Mutating a minibinder against a DjlA N-terminal domain-containing protein

The target was the co-chaperone DjlA N-terminal domain-containing protein.

Target sequence: MIKKLREFLGIDEGDALKMNDENQIEYAAAALLIEVAMVDRDFTALERERILNFVKEKFKLEDIIAQKLIKRAQAEVEGSVQLYGITKALRSGLCYEDRIDLMECLWMVAYADGNVDPFEDQLLRRIGELIYVTDRDRGIARKRAKKTNIPIN

Starting binder sequence: SKLEEFKEIVEKLIKIVEKILKKVKLDPKLRLKFGYIAYVFDVFEVFIERMIEEGDDDEEDIEELRELLKKAKKELVKLIAEAIKSRQ

Predicted complex (target, then binder):
């Protein structure tokens, strides 16, 4: 049990807890997703579920840890808007394929109520530019997110 | 118990960070760091609660927890010092 906590903190023998951008990646990803979800309204249960599933899978988080992450990231977004700082951390901390997966999740959050308004569309295109995902791969991510959002009864 | 003492310490650290986030005007980068360390303390609380529920009395586990928490407290102190410096 305690070994899992040490592994979570990224502390090897002799290392200090690091507060650099690399150690904040899951926090920054969650904050970005929630910022998009809350751009013009409250955070919905469906958006929360999609964000929760993304962070659990990508960062190998237990459910209770992922819920703590979401709660803190939501408080971060409600306290201030930090798009450029967040995207800088994600650009340097995620590999290219993970940044594509993040774009897909962002579109899934935007499509949560079935439609993406022009402001959300423009915002997500800008985020894709800031995290260096190509137009082609952003388009593919959007198409995948739209297919996933089609209801199954 | 020693685990209950650690839990109380973590709860106090969370409250300190929450007060700073609410009441102190921080530049964006520093604010992100305080938000992250609040998350780190939430994780400590989860693990301490598990150790209590499972009756983990292993002296080595308790000492490891103490060492990890000491490291996290040092990082918080560094962030607070940075915040005080940035307000001047």
């Amino acid at each position: 049990m305690i070994k899992k906590l040490r592994e979570f903190l990224g502390i090897d023998e002799g290392d200090a807890l690091k507060m650099n951008d690399e150690n904040q990646i899951e926090y920054a990803a969650a904050a970005l997703l929630i910022e998009v979800a809350m751009v013009d309204r409250d955070f919905t249960a469906l958006e929360r579920e999609r964000i929760l599933n993304f962070v659990k899978e990508k960062f190998k988080l237990e459910d209770i840890i992922a819920q703590k992450l979401i709660k803190r990231a939501q408080a971060e977004v409600e306290g201030s808007v930090q798009l450029y700082g967040i995207t800088k951390a994600l650009r340097s901390g995620l590999c290219y394929e993970d940044r594509i997966d993040l774009m897909e999740c962002l579109w899934m959050v935007a499509y949560a109520d079935g439609n993406v308004d022009p402001f959300e569309d423009q915002l997500l295109r800008r985020i894709g530019e800031l995290i260096y995902v190509t137009d082609r791969d952003r388009g593919i991510a959007r198409k995948r997110a739209k297919k996933t959002n089609i209801p199954i009864n | 118990s020693k685990l209950e003492e650690f839990k109380e310490i973590v709860e106090k650290l969370i409250k300190i960070v929450e007060k700073i986030l609410k009441k102190v005007k921080l530049d964006p980068k520093l604010r992100l760091k305080f938000g992250y360390i609040a998350y780190v303390f939430d994780v400590f609380e989860v693990f301490i609660e598990r150790m209590i529920e499972e009756g983990d009395d292993d002296e080595e586990d308790i000492e490891e927890l103490r060492e990890l928490l000491k490291k996290a407290k040092k990082e918080l102190v560094k962030l607070i010092a940075e915040a005080i410096k940035s307000r001047q």

All structures and binding effects here were predicted by computation, not measured in experiments.

1. With Val43Arg and Phe47Leu, the binder underperformed the starting design in silico. Val43 had rested against the target's Phe8 and Ile65; arginine formed a salt bridge with target Glu26 but brought a charge among nonpolar side chains. The smaller Leu47 traded the target's Met1 and Lys4 for Phe8 and Leu9. Either change could have spoiled the fit, and the starting design remained the current lead.

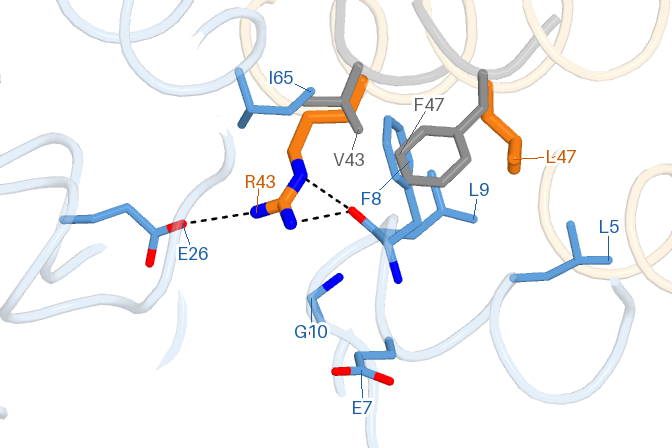
Val43Arg and Phe47Leu, with old side chains in gray, new ones in orange, and target residues including Leu5, Phe8, Glu26 and Ile65 in blue. Here and below, any dashes link polar atoms that lie close in one sampled model; some don't hold up in repeat predictions, and the text doesn't count them.

2. Leu32Thr and Val46Ala decreased predicted affinity. Thr32 stayed beside target Tyr27 and added a hydrogen bond to target Glu76. Valine at binder position 46 had leaned on the target's Ile64 and Lys68, whereas alanine only grazed that helix. The new hydrogen bond may not have repaid the lost nonpolar contact.

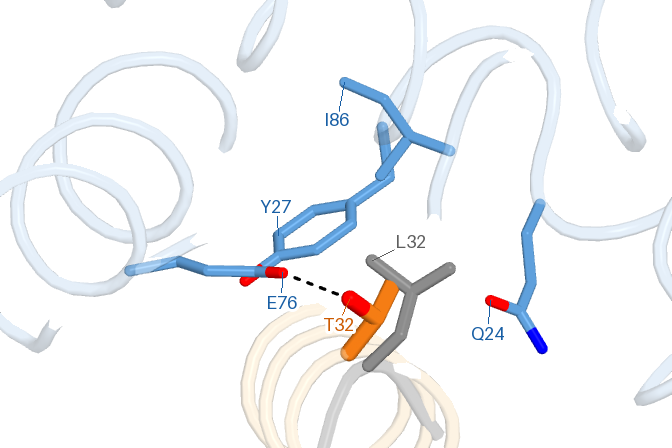
Leu32Thr among target residues Gln24, Tyr27, Glu76 and Ile86.

3. The design with Lys29Glu and Asp56Glu came out ahead in the prediction. Lys29, in the binder's second helix, had no stable partner, and reversing its charge produced a salt bridge with target Lys88. Binder loop position 56 made no lasting contact before or after, so the bridge was the likelier explanation, though neither mutation was tested alone. Both were carried forward in the current lead.

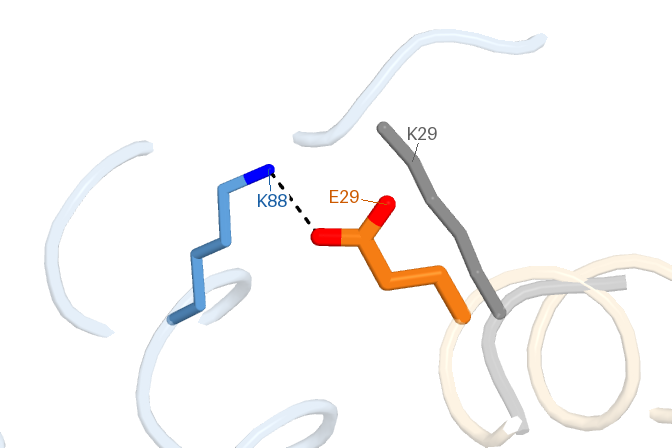
Lys29Glu beside target Lys88.

4. Ala38Asp, Val43Ile and Leu79Arg lowered predicted affinity sharply, and the binder could not be placed reliably on the target. In the current lead, Ala38 touched target Arg72, Val43 met target Phe8 and Ile65, and Leu79 brushed target Met19. Larger side chains might have crowded these sites, but no dependable new contacts were available to show it.

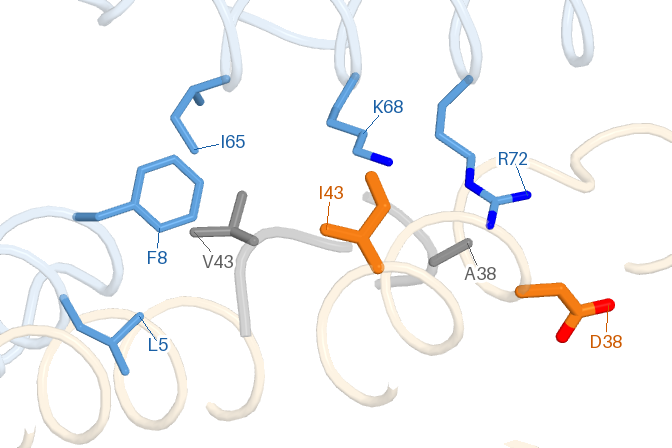
Val43Ile and Ala38Asp, overlaid on the earlier design's pose, with target Leu5, Phe8, Ile65, Lys68 and Arg72.

5. Combining Asp27Glu, Tyr39Met and Glu75Gln left the design far behind the current lead in the prediction. The binder's Tyr39 had touched target Phe8, Ile65, Lys68, Leu69 and Arg72 while hydrogen-bonding to target Glu26. Methionine, with neither ring nor hydroxyl, retained only Phe8 and Leu69. Binder position 27 still had no steady partner and position 75 kept its neighbours, making the lost tyrosine the main suspect.

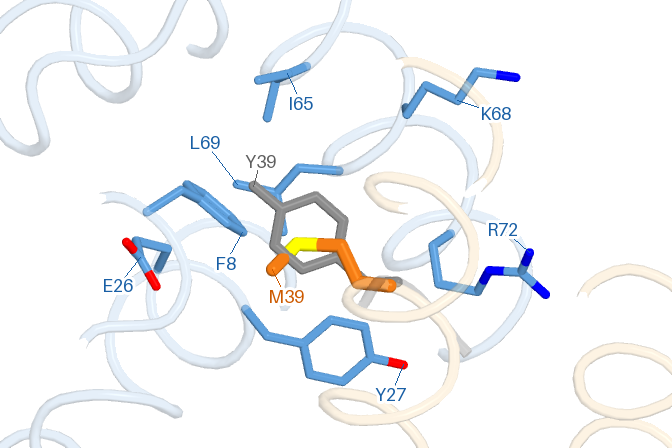
Tyr39Met amid target residues including Phe8, Glu26, Ile65, Leu69 and Arg72.

6. A design carrying Arg31Tyr and Glu75Gln greatly underperformed in silico and yielded no trustworthy binding arrangement. In the current lead, Arg31 formed a salt bridge with target Glu76 and touched target Gln82, while Glu75 lay against target Leu17 and Met19. A neutral tyrosine could not preserve that bridge, which may have contributed.

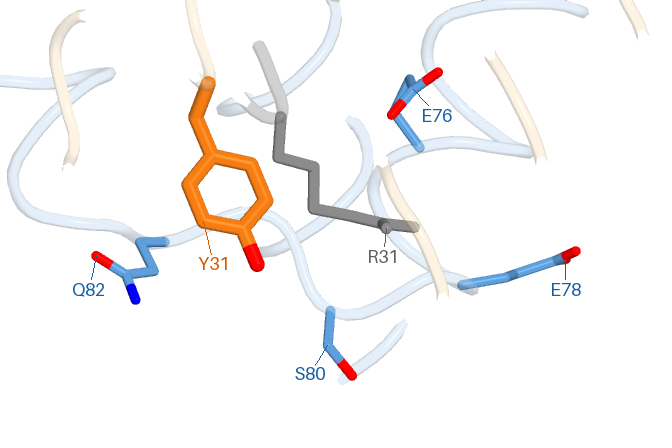
Arg31Tyr near target Glu76, Glu78, Ser80 and Gln82.

7. Predicted affinity fell steeply with Gly35Trp, Tyr36Gln and Tyr39Lys, and the binder's position became uncertain. Its Gly35 had lain just within reach of target Tyr27 and Glu76, where tryptophan may not have fitted. The design also gave up two aromatic rings in the middle of the second helix, both with broad target contact, so the loss had several plausible causes.

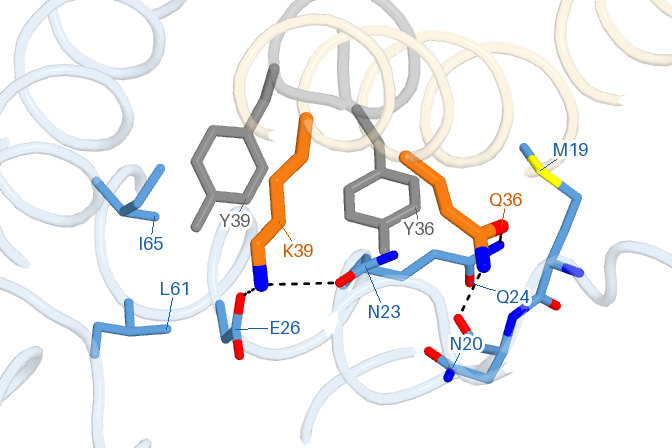
Tyr39Lys and Tyr36Gln with target residues including Met19, Asn23, Gln24, Glu26 and Ile65.

8. Tyr36Arg together with Phe44Tyr outperformed the current lead in silico. Arg36 kept contact with target Gln24 and Tyr27, let go of Met19, and moved the backbone hydrogen bond from target Asn23 to Asn20. Arginine's long stem and hydrogen-donating tip plausibly suited this polar loop. Tyr44 preserved the aromatic contact with target Leu5 and Leu9. Both mutations joined the current lead, their separate contributions unresolved.

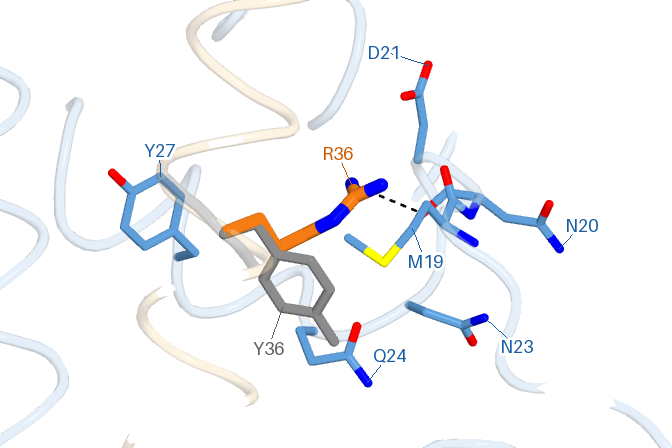
Tyr36Arg beside target Met19, Asn20, Asp21, Asn23, Gln24 and Tyr27.

9. Phe47Asp and Leu65Gln caused a large decrease in predicted affinity, with no reliable model of the complex. The binder's Phe47 had covered target Met1, Lys4 and Leu5, and its Leu65, in the third helix, had touched target Ile2. Charged and polar groups are costly to remove from water, so these replacements probably suited the target's largely hydrophobic N-terminus poorly.

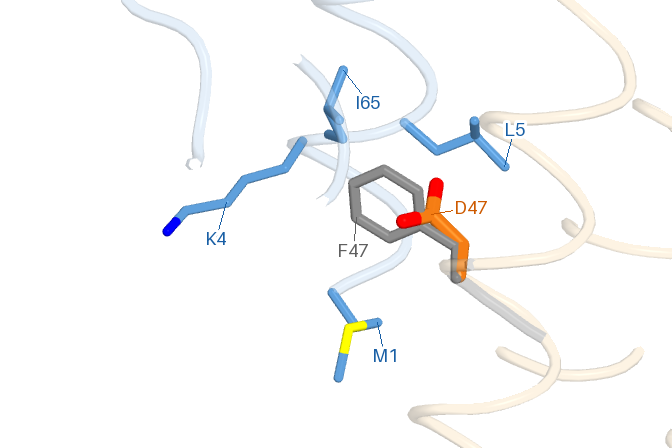
Phe47Asp, overlaid on the earlier design's pose, with target Met1, Lys4, Leu5 and Ile65.

10. The pairing of Arg31Tyr with Arg50Gln came out behind in the prediction. In the current lead, Arg31 lay against target Gly79 and Ser80; tyrosine kept Gly79 and exchanged Ser80 for Glu76. Gln50 still touched target Met1 but lost arginine's salt bridge with target Glu62, a possible cost that could not be separated from the tyrosine's effect.

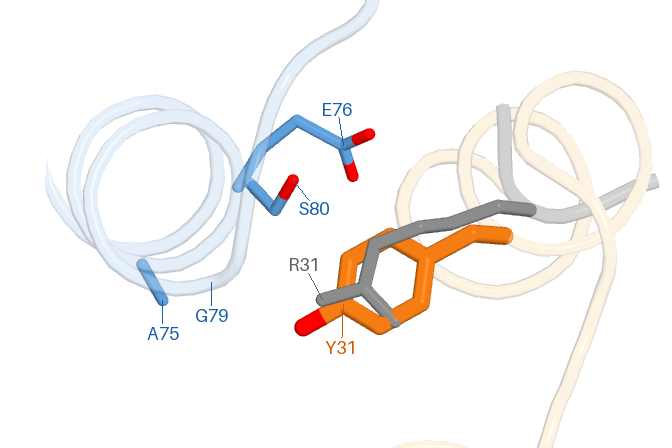
Arg31Tyr alongside target Ala75, Glu76, Gly79 and Ser80.

11. Arg31Tyr and Glu75Gln, now introduced into design 8, underperformed that lead in silico. Tyr31 again met target Glu76 and Gly79, while Gln75 gained hydrogen bonds to target Asp15 and the backbone of Ala16 and Leu17. Elsewhere, the binder's Tyr39 and Val40 lost target Phe8, and its Arg36 lost target Gln24. Extra bonds at the edge apparently did not make up for a looser centre.

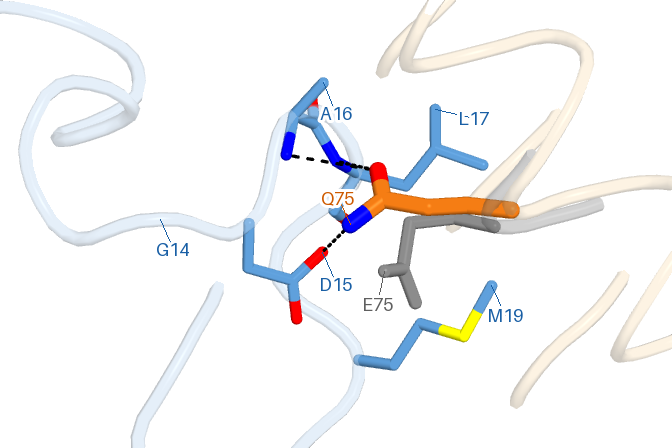
Glu75Gln near target Gly14, Asp15, Ala16, Leu17 and Met19.

12. With Tyr39Phe and Lys71Met, predicted affinity decreased greatly. Phe39 retained much of the ring's nonpolar contact but lost the hydrogen bond to target Glu26 and no longer reached target Gln24 or Tyr27. Met71 settled against target Ile11, Ala16 and Leu17, on a loop that lysine had only skimmed. The missing hydroxyl thus seemed the likelier cause, although other binder residues also lost contact with target Phe8, Met19 and Ile86.

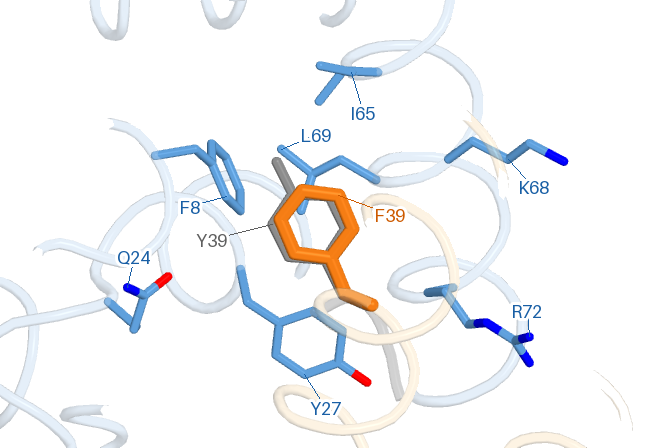
Tyr39Phe among target residues including Phe8, Gln24, Tyr27, Ile65 and Leu69.

13. Gly35Ile and Ala38Ser put the design far behind in the prediction, without a credible docked structure. The binder's Gly35 had faced target Tyr27 and Glu76, and its Ala38 had touched target Arg72. As with tryptophan in design 7, a bulky replacement for glycine may have held the helix away from the target, though serine could also have contributed.

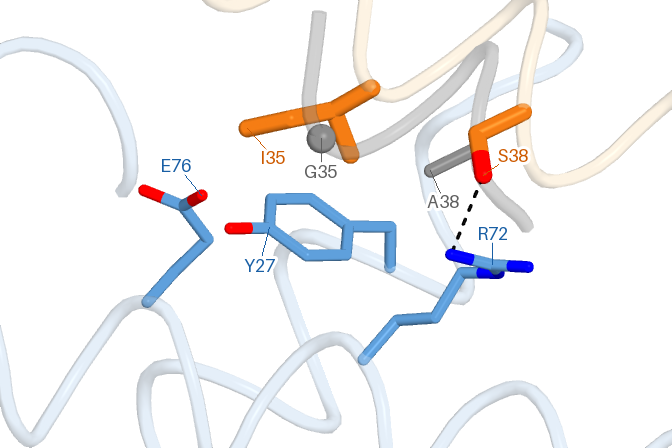
Gly35Ile and Ala38Ser with target Tyr27, Arg72 and Glu76.

14. The design with Arg36Tyr, Tyr39Phe and Tyr44Phe underperformed the current lead in silico. Two of these mutations reversed design 8: Tyr36 returned to the backbone of target Asn23, and Phe44 stayed against target Leu5 and Leu9. Phe39 again lacked the bond to target Glu26 and here also lost target Arg72. This fitted a role for the hydroxyl, but the contacts did not explain why the decline was smaller than in design 12.

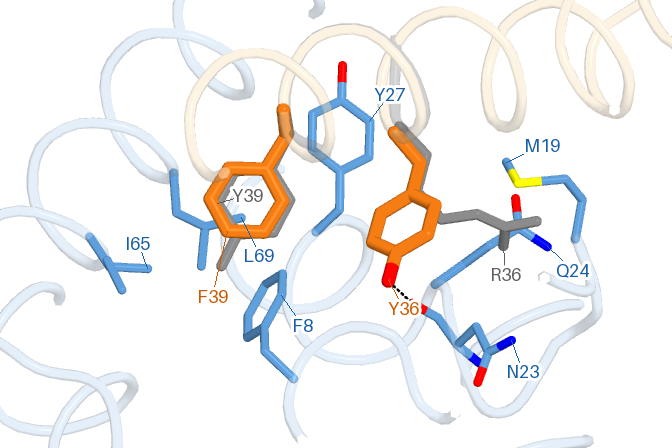
Tyr39Phe and Arg36Tyr with target residues including Phe8, Asn23, Gln24, Tyr27 and Ile65.

15. Asp42Glu and Glu64Gln brought a steep drop in predicted affinity. The longer Glu42 kept both the contact with target Lys68 and the salt bridge with target Arg72. Gln64 stayed against target Ile2 but replaced a salt bridge to target Arg6 with a hydrogen bond, and the binder's Val40 lost target Phe8. These modest shifts did not readily account for so large an effect.

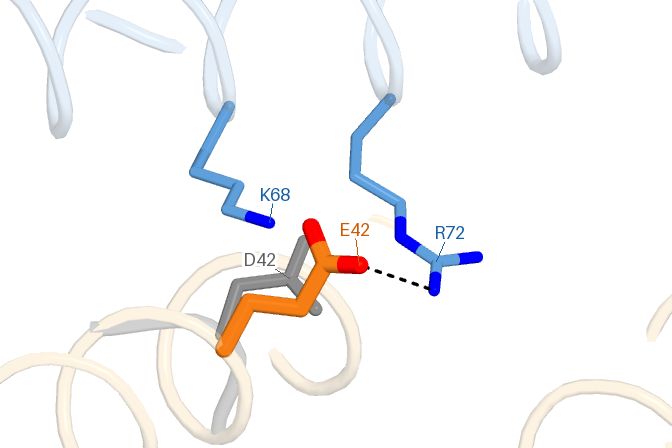
Asp42Glu beside target Lys68 and Arg72.

16. Arg36Thr combined with Asp42Tyr underperformed by a wide margin in silico, leaving the binding mode unresolved. Threonine was probably too short to reach the backbone of target Asn20 as arginine had. Tyrosine put a large neutral ring where a compact acid had complemented target Lys68 and Arg72. Either could have been damaging, and design 8 remained the current lead.

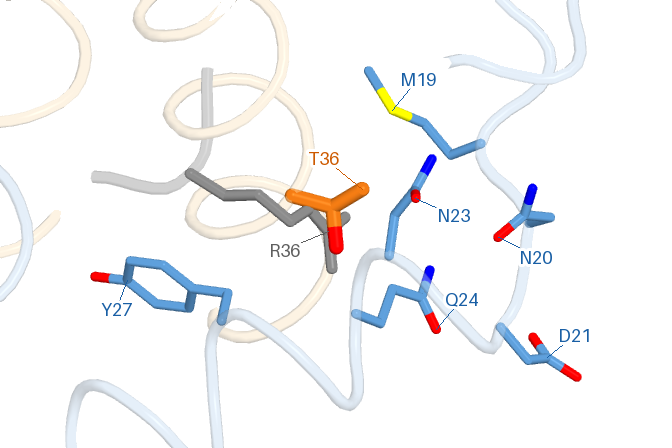
Arg36Thr with target residues including Asn20, Asp21, Gln24 and Tyr27.

17. Predicted affinity increased with Glu67Arg, Lys71Leu and Glu75Gln, all in the binder's third helix. Leu71 made firm contact with target Leu17, which lysine had only grazed, and Gln75 reached target Met19 as well as Leu17. Uncharged side chains may have suited this hydrophobic patch well enough to offset placing Arg67 near the like-charged target Arg6. Glu75Gln had also appeared in designs that fell behind, so the gain could be credited only to the combination. All three mutations were carried forward.

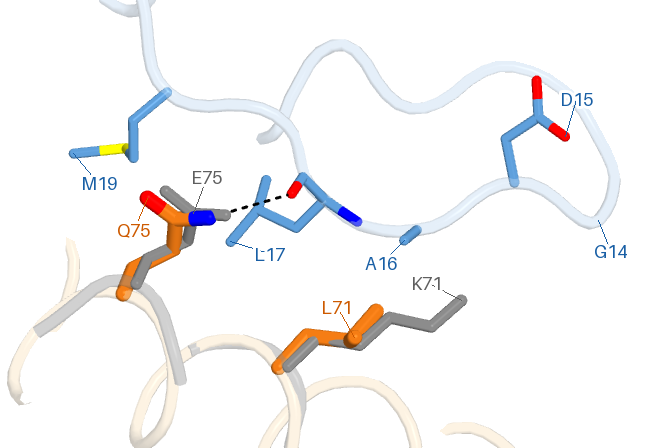
Glu75Gln and Lys71Leu near target Gly14, Asp15, Ala16, Leu17 and Met19.

18. Arg31Tyr, Lys70Gly and Ala72Val came out far behind the current lead in the prediction. Tyr31 gave up target Gly79 and only brushed Glu76 and Ser80. Val72 gained target Leu9 while the binder's Tyr44 lost it, and its Arg36 lost the hydrogen bond to target Asn20. Gly70 made no steady target contact, but glycine tends to destabilize helices and may have weakened the fold. None of these mutations was kept.

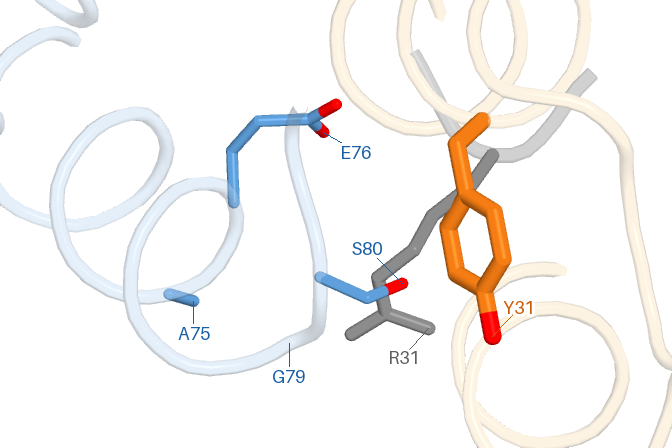
Arg31Tyr with target Ala75, Glu76, Gly79 and Ser80.

Design 17 was the best overall, far ahead of the starting binder in the prediction and with a confidently modelled interface. It carried Lys29Glu, Tyr36Arg, Phe44Tyr, Asp56Glu, Glu67Arg, Lys71Leu and Glu75Gln.

Final binder sequence: SKLEEFKEIVEKLIKIVEKILKKVKLDPELRLKFGRIAYVFDVYEVFIERMIEEGEDDEEDIEELRRLLKLAKKQLVKLIAEAIKSRQ

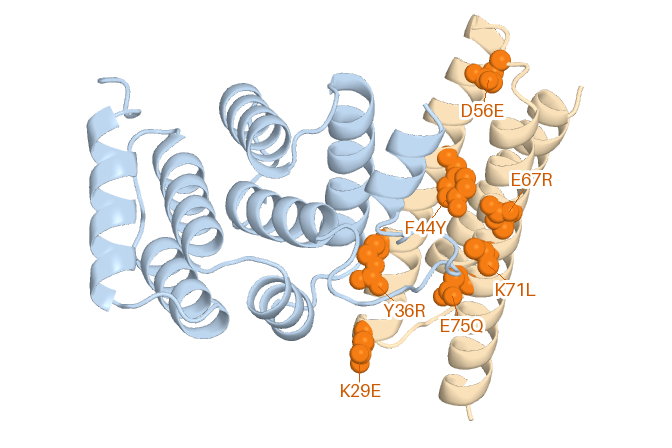
The whole final complex, with the target in pale blue, the binder in pale orange, and side chains that differ from the start as orange spheres.

Against this target, the predictions favored a central tyrosine at binder position 39, its ring against target Phe8, Ile65 and Leu69 and its hydroxyl available to Glu26. They also favored nonpolar or aromatic side chains at binder positions 43, 44, 47, 65 and 68 over the target's N-terminal helix, with Leu32 against target Tyr27 and Val46 against target Ile64. Small residues at binder positions 35 and 38 appeared to allow a close approach.

Around this core, the favored design paired complementary charges: binder Glu18 and Asp42 with target Arg72, binder Arg50 with target Glu62, and binder Glu64 with target Arg6. Its Arg36 engaged the target's Asn20 backbone and Asp21, while its uncharged Leu71 and Gln75 covered the target's Leu17 and Met19 patch. The bridge from binder Glu29 to target Lys88 was absent from the final model and was a less certain feature.

The predictions disfavored designs that replaced binder Tyr39, even with phenylalanine, added bulk at position 35, put tyrosine at 31, introduced charge at 43 or 47, or altered the salt-bridging residues at 42, 50 and 64. Because every mutation was tested alongside others, each of these preferences remained an inference from combinations.